# Nanobody design against a Veg family protein

The target is a small Veg family protein from Bacillota.

Target sequence: MGKSNITDIRQHLEGHVGNKVQISANKGRKRIVLQEGVLESTYPCVFMVRVKEDRGSYEHQVTYMYSDVLTEDVVIEFV

Starting nanobody: QVQLVESGGGLVQAGGSLRLSCAASGSTSSIVRMGWYRQAPGKQRELVAVILSDGTTAYADSVEGRSTISSDNAKNTVYLQLSSLKPEDTAVYYCNANIPDPNNPFGKKNYWGQGTQVTVSS

Here is the predicted structure of the unmutated complex.
Amino acid sequence: MGKSNITDIRQHLEGHVGNKVQISANKGRKRIVLQEGVLESTYPCVFMVRVKEDRGSYEHQVTYMYSDVLTEDVVIEFV
Amino acid sequence: QVQLVESGGGLVQAGGSLRLSCAASGSTSSIVRMGWYRQAPGKQRELVAVILSDGTTAYADSVEGRSTISSDNAKNTVYLQLSSLKPEDTAVYYCNANIPDPNNPFGKKNYWGQGTQVTVSS
């Protein structure tokens, strides 16, 4: 099982608020990019990413759970 | 799409109470979670309380025992009852709703209201 806990994941992300991120899902043996955006905020159990679509003409915010990062269902990469 | 409108904020003396309301409209049947957040000047927004569609609730430690979140599904409205208010509860209170995205099994789309100001005087 993973080498981190929720607190470690949250603390790591807190240091990167404002940075560009790529969010991917592990789906069986495949890694599928879900979206790219900016890490906007962190809360105790969730973090929020701002996503631009349609060449930047549409923005929305998406909430993810740290627990999905801990289980490696979701992978966060800073770009 | 969902629109959220908060009401019920205002000026109140320390020790007093307020009830905040959040009316949802639009695609409200898709909402899986609603909640209240707050943001004081110069501080980060923080979670206050959440309510799930099954009625499950949770509260931040800072308001545990002094707040109650509830819903009226017939009116698509969520309430936050605040009591024993303190000056440090002064903030803009925001209603939040989460809607699942079928193409993103891990992310939920966020919708926010414009906020309602709560000011607690000493």

Residues are numbered sequentially along each chain, not by an antibody scheme. Every structure and outcome here is computed, and nothing is measured.

The site centers on the target strand bearing Q61, T63 and Y64, where the binder's CDR3 makes backbone hydrogen bonds. To one side, binder framework residues Y37 and W112 rest on target M48, with Y37 also reaching Y43. To the other, the CDR3 tip meets a partly nonpolar, partly acidic patch of target A25, D68, D73 and V74.

Each variant is built on, and compared with, the template: the best design so far. All changes are in the binder.

## N103G/F106H

In CDR3, N103 grazes target L34, while F106 lies against A25, Y64, D68, D73 and V74. With both changes in place, predicted binding is about the same, and the template stays. H106 keeps Y64, D73 and V74. Binder D101 gains a hydrogen bond to target Q35, while binder N104 leaves L34, so gains and losses may cancel.

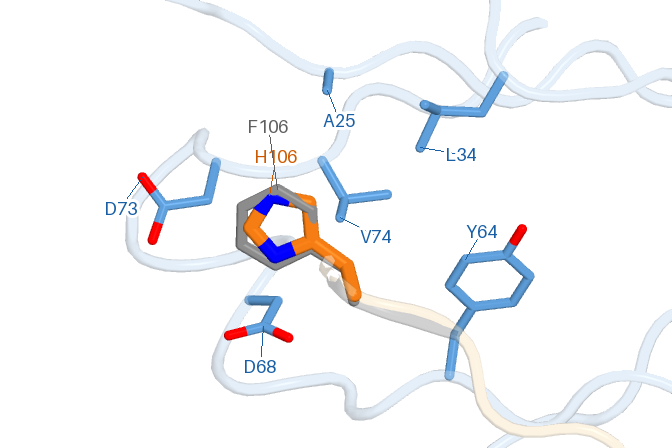
F106H by target A25, Y64, D68, D73 and V74, with the old side chain gray, the new one orange and target residues blue. Only one of the repeated predictions is pictured each time, with dashes for its possible hydrogen bonds; the discussion ignores those that don't recur across predictions.

## N104L/G107D

N104 sits against target L34 and hydrogen-bonds to Y64; G107 skims V62, T63 and Y64. The computed effect on binding is strongly negative, and no reliable pose emerges. Leucine cannot make the side-chain hydrogen bond, and aspartate adds charge and restricts the backbone. Either could be responsible.

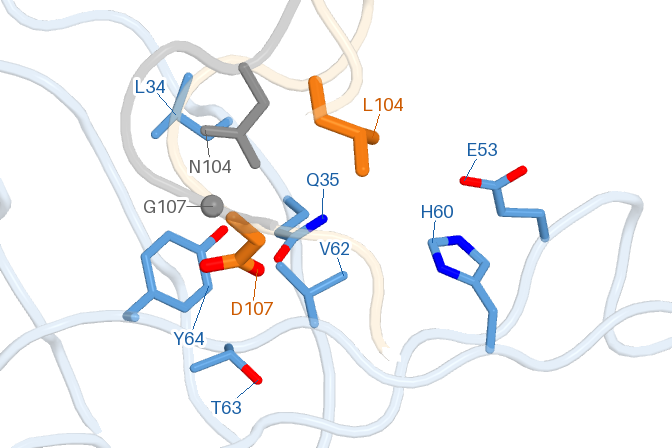
N104L/G107D overlaid on the template's pose, near target L34, V62, T63 and Y64.

## K108L

K108 pairs its backbone with that of target T63. All told, the K108L variant is predicted to bind more strongly, and it becomes the template. The backbone bond is unchanged and no new contact explains the gain. Leucine may help the loop hold its pairing shape.

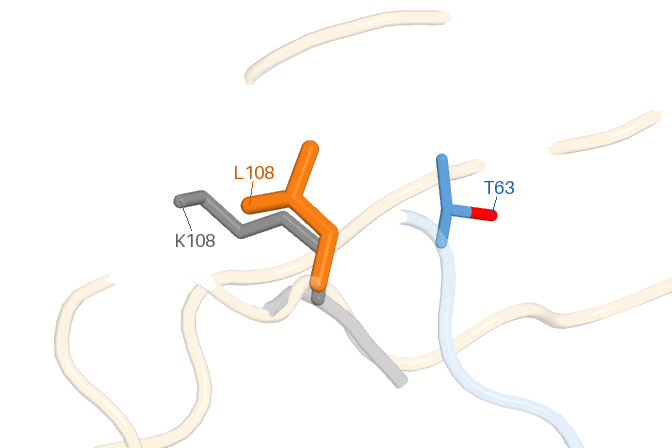
K108L beside target T63.

## N98L/N104V

N98 of CDR3 brushes target T63, and N104 contacts L34 and Y64. The prediction is that binding is sharply down, with no dependable placement of the binder. Both changes trade a hydrogen-bonding amide for hydrocarbon, and their effects cannot be separated.

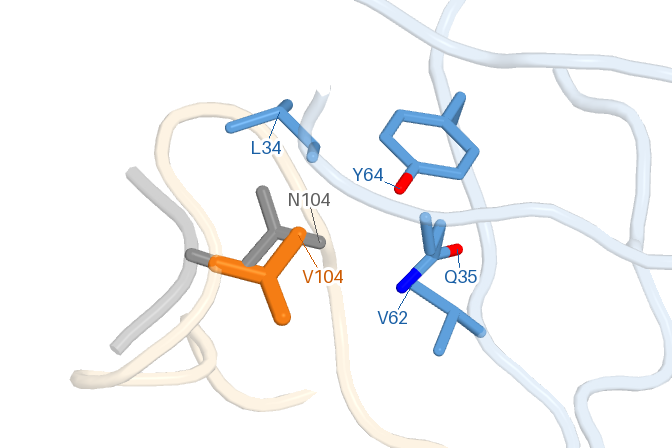
N104V near target L34, Q35, V62 and Y64.

## L52F

L52, in CDR2, has no consistent contact with the target. The L52F variant is predicted to perform worse than the template. Phenylalanine finds no lasting partner either, so the contacts leave the loss on this template unexplained.

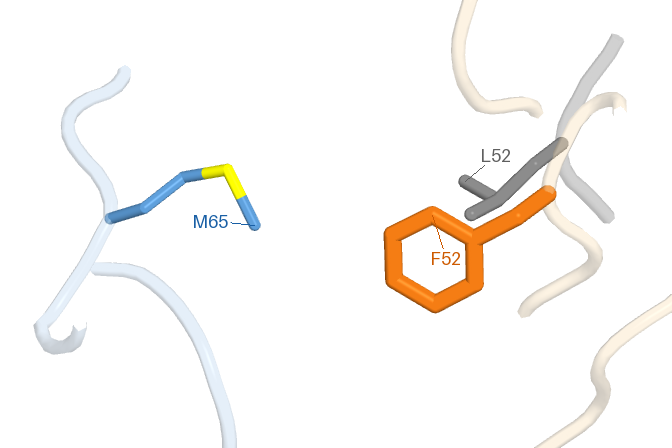
L52F near target M65.

## P105K/F106I/L108V

P105 grazes target L34, F106 covers A25, D68, D73 and V74, and L108 pairs with T63. The modelled complex is likely much looser, and its pose is uncertain. Losing a rigid proline while adding two beta-branched residues may reshape CDR3, though no one change can be blamed.

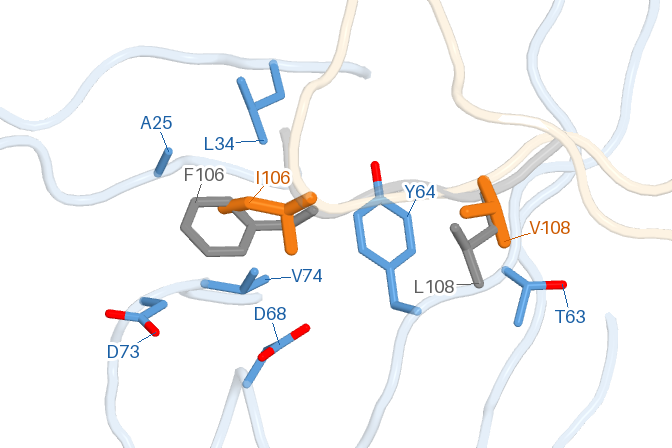
F106I and L108V near target A25, T63, D68, D73 and V74.

## L108N

L108 makes the backbone bond to target T63. With L108N in place, predicted binding is far weaker, and the binder has no well-defined position. The side chain evidently matters even where the contact is through backbone. Short, polar asparagine may support strand pairing less well than leucine or lysine.

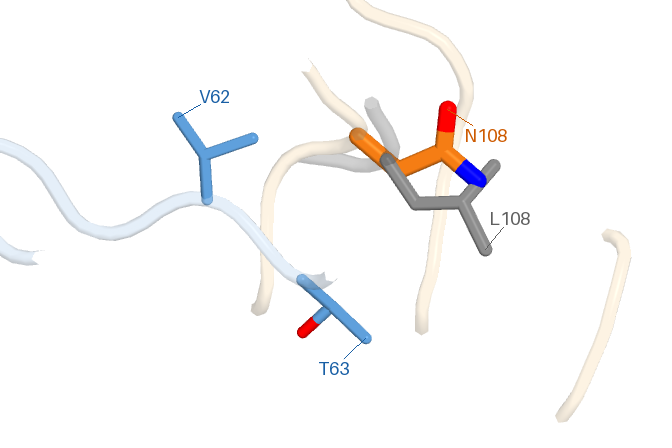
L108N overlaid on the template's pose, beside target V62 and T63.

## N98Q/F106G/L108I

N98 lightly meets target T63, F106 covers the patch around D73 and V74, and L108 pairs with T63. The computed outcome is heavily negative for binding, without a trustworthy pose. Glycine leaves nothing to cover the patch, a plausible cost, but the other changes may also contribute.

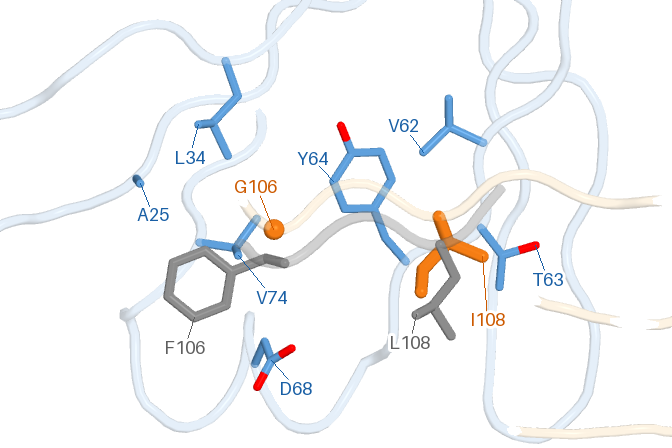
F106G and L108I overlaid on the template's pose, near target A25, T63, D68 and V74.

## F106L/L108Q

F106 rests on target A25, D68, D73 and V74, and L108 bonds to the T63 backbone. Overall, this variant is predicted to bind much more weakly. Q108 keeps the backbone bond, and L106 swaps D68 for L34. In CDR1, binder R33 loses target V46. A shorter reach at 106 or a polar amide at 108 could account for the drop.

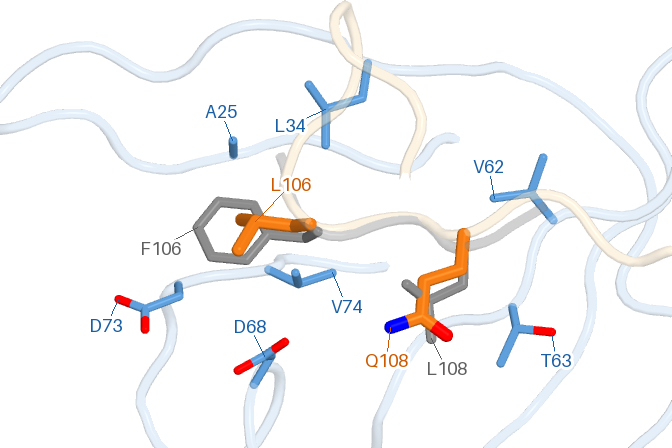
F106L and L108Q near target A25, L34, T63, D68, D73 and V74.

## R33I/F106R

R33 lies against target V46, and F106 against A25, D68, D73 and V74. Predicted binding is up, and this variant becomes the template.

I33 settles on target M65, a nonpolar match. R106 forms salt bridges with D68 and D73 while still covering V74. Binder L47, V50 and N98 gain packing on target Y43, C45 and T63, respectively, while binder N110 loses its M48 packing and its packing and backbone bond with Q61. Both changes make chemical sense, but neither is tested alone.

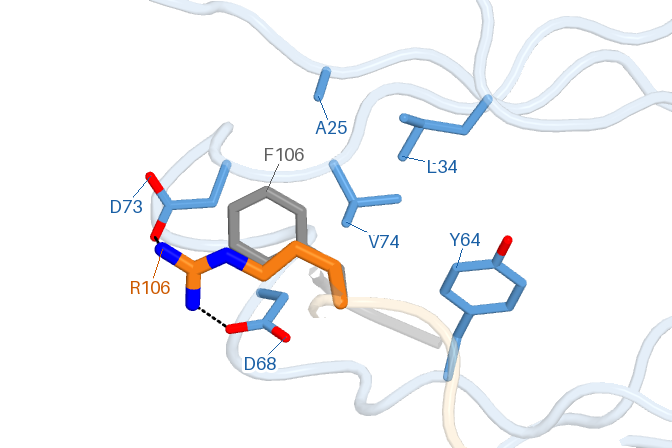
F106R near target A25, D68, D73 and V74.

## N98H

N98 now fits against target T63 and hydrogen-bonds to it. The N98H variant is predicted to perform far worse than the template. Histidine keeps both interactions, so the contacts do not explain the loss. The ring may be too bulky at the base of CDR3.

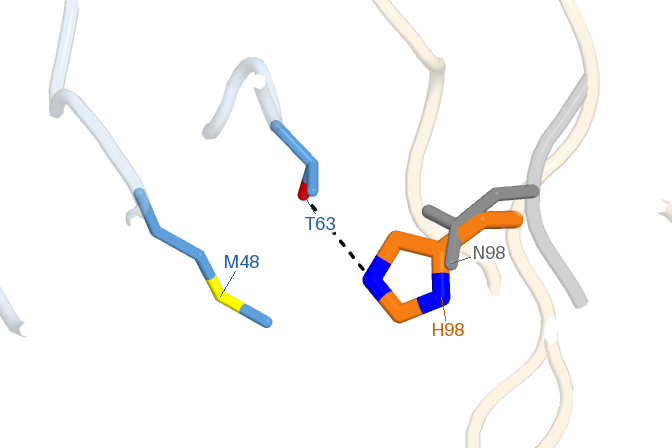
N98H near target M48 and T63.

## I33V/N98Y/R106N

I33 touches target M65, N98 bonds to T63, and R106 bridges to D68 and D73. The computed complex is likely far looser, with no convincing pose. Tyrosine puts another ring at 98, where histidine alone is costly. The shorter side chains at 33 and 106 may add to the loss.

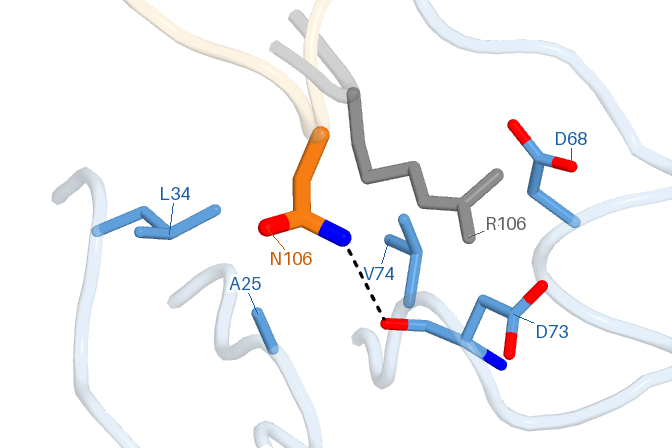
R106N near target A25, D68, D73 and V74.

## R106Y

R106 forms salt bridges with target D68 and D73 and rests on V74. With R106Y in place, predicted binding is about the same, and arginine stays. Tyrosine spreads over A25, L34, Y64, D68, D73 and V74, and binder P105 gains L34. Positive charge is therefore not required here: broad packing appears to compensate.

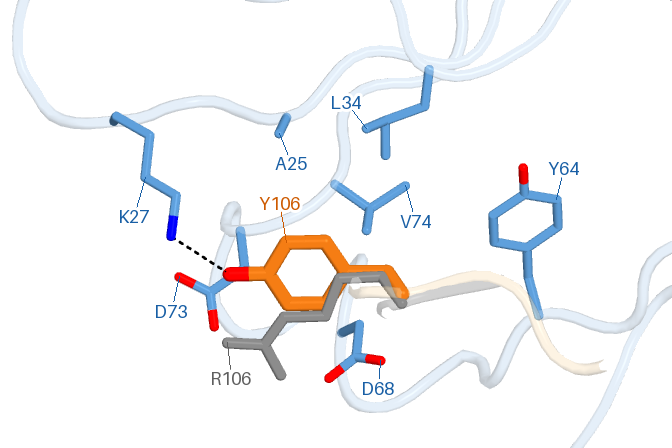
R106Y near target A25, L34, Y64, D68, D73 and V74.

## N104D

N104 leans on target L34 and hydrogen-bonds to Y64. The computed effect is strongly negative for binding. D104 keeps both contacts, though binder V50 loses target C45. Since the shape hardly changes, the likely cause is the loss of the amide donor or the added negative charge near a target surface with several acids.

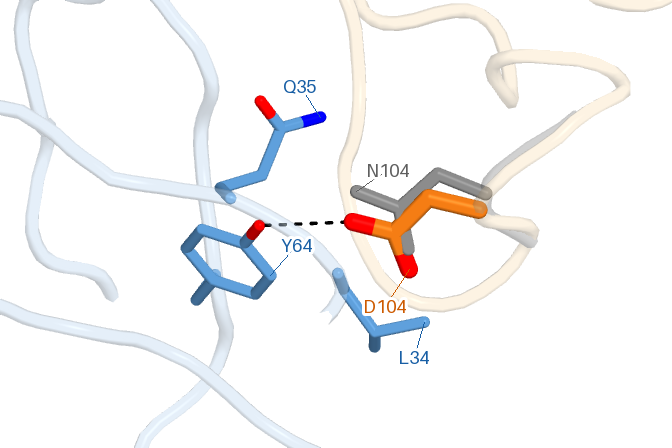
N104D near target L34, Q35 and Y64.

## Y59W/G107Y/N110E

Y59 of CDR2 grazes target P44, G107 skims V62, T63 and Y64, and N110 hydrogen-bonds to T63. Taken together, these changes are predicted to weaken binding greatly, and no clear pose remains. A ring at 107 may crowd the strand, or a charge at 110 may sit poorly against it; the causes are not separable.

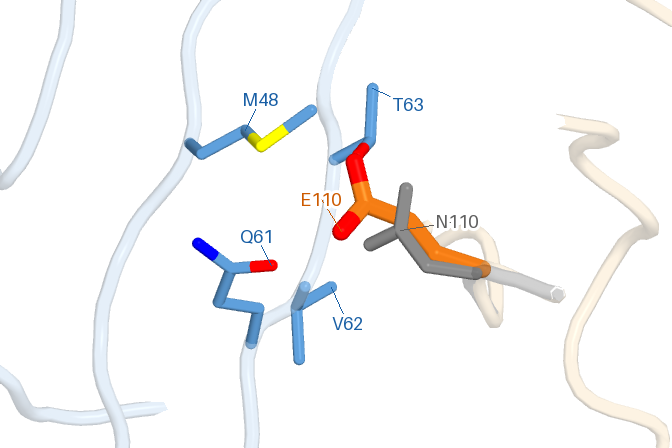
N110E overlaid on the template's pose, near target M48, Q61, V62 and T63.

## N110Q

N110 hydrogen-bonds to target T63. For N110Q, predicted binding is down. Glutamine keeps that bond and adds packing on M48 and Q61, while binder L52 gains target C45. These additions do not translate into a gain, perhaps because the longer side chain is harder to hold in place.

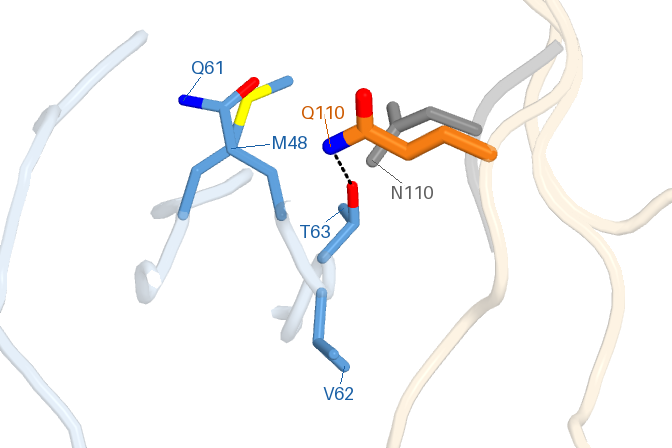
N110Q near target M48, Q61, V62 and T63.

## L52F/L108V

L52 only brushes target C45 and M65, while L108 both bonds to and packs against T63. This variant is predicted to perform much worse than the template. F52 reaches M65, and V108 keeps its T63 contacts. Binder N104, P105 and K109 gain packing, but I33, V50 and N98 lose theirs on target M65, C45 and T63. Either change could drive this apparent shift in seating.

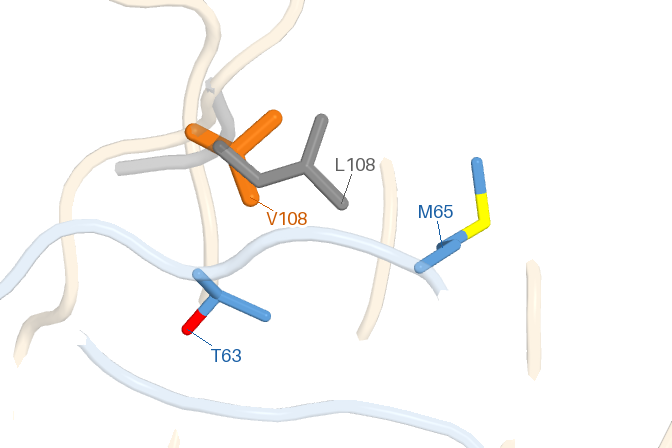
L108V near target T63 and M65.

## L52F/I99V/N103R

L52 lightly meets target C45 and M65; I99 and N103, in CDR3, have no lasting target contact. The modelled complex is likely tighter, and this variant becomes the template.

R103 forms salt bridges with target E53 and D54, and its backbone hydrogen-bonds to Q35. Binder D101 gains a bond to target H60, and binder N104 turns to Q35 and E53. F52 rests on M65, V99 makes no steady contact, and binder V50 loses C45. The new charge pairing is the most plausible source of the gain, especially as L52F alone hurt an earlier template, but N103R is not isolated.

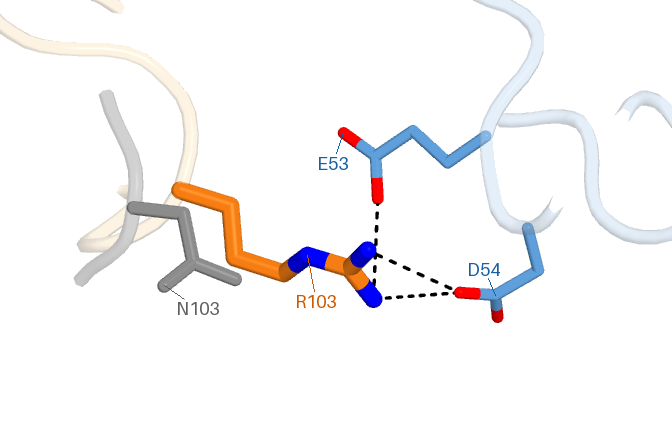
N103R near target E53 and D54, with the previous binder overlaid on the variant's pose.

## T56S/D101I/K109Y

T56 of CDR2 makes no regular contact. D101 hydrogen-bonds to target H60 but sits near the like-charged E53, and K109 grazes Q61. With these changes in place, predicted binding is about the same, and the template stays. I101 rests on V62, Y109 skims H60 and Q61, and S56 remains unengaged. Binder N104 returns to L34 and Y64, while R103 loses Q35 and E53. Relief of repulsion may be offset by the lost polar contacts.

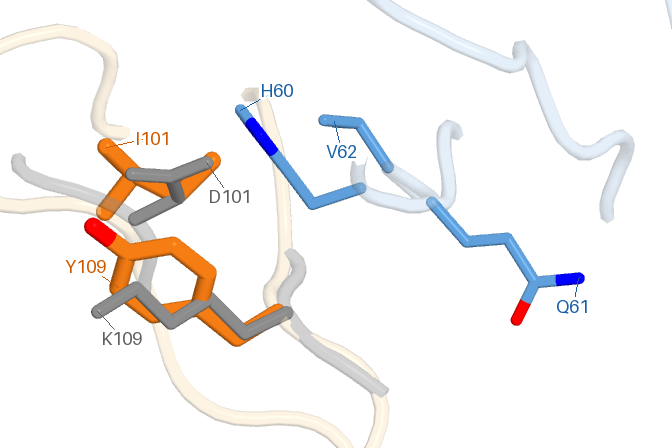
D101I and K109Y near target H60, Q61 and V62.

## What the target wants from a binder

The best design carries R33I, L52F, I99V, N103R, F106R and K108L. It is predicted to bind far better than the starting nanobody, with a confidently modelled interface.

Final nanobody: QVQLVESGGGLVQAGGSLRLSCAASGSTSSIVIMGWYRQAPGKQRELVAVIFSDGTTAYADSVEGRSTISSDNAKNTVYLQLSSLKPEDTAVYYCNANVPDPRNPRGLKNYWGQGTQVTVSS

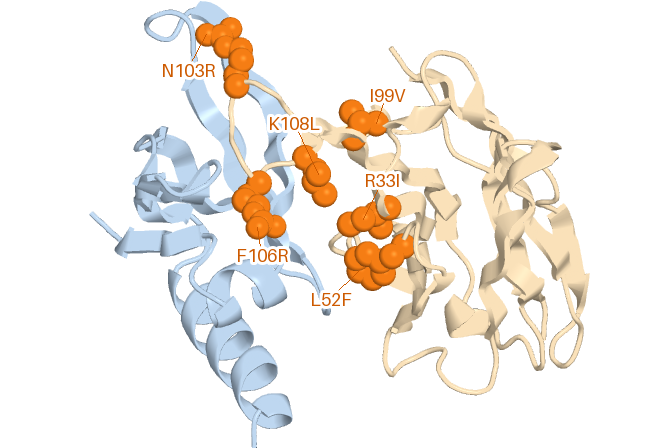
The whole final complex, with the target pale blue, the binder pale orange and side chains that differ from the start as orange spheres.

The predictions favor a CDR3 paired with the target strand at Q61 and T63. Binder position 108 does best with leucine, and 98 and 110 with short asparagine amides that hydrogen-bond to T63. Asparagine is also favored at 104.

At the loop tip, the predictions favor a large side chain at 106, either arginine or tyrosine, over target D68, D73 and V74. Arginine at 103 complements target E53 and D54. Nonpolar contacts complete the interface: binder I33 and F52 on target M65, Y37 and L47 on Y43, and Y37 and W112 on M48. The individual value of the changes at 33, 99 and 103 is unresolved, and F52 appears in an improved design only alongside V99 and R103.

The clearest changes to avoid, each predicted to be costly alone, are N98H, N104D, L108N and, less severely, N110Q. Replacing G107, putting valine or isoleucine at 108, and putting a small or aliphatic residue at 106 also fare poorly in the predictions, though only ever in combination with other changes.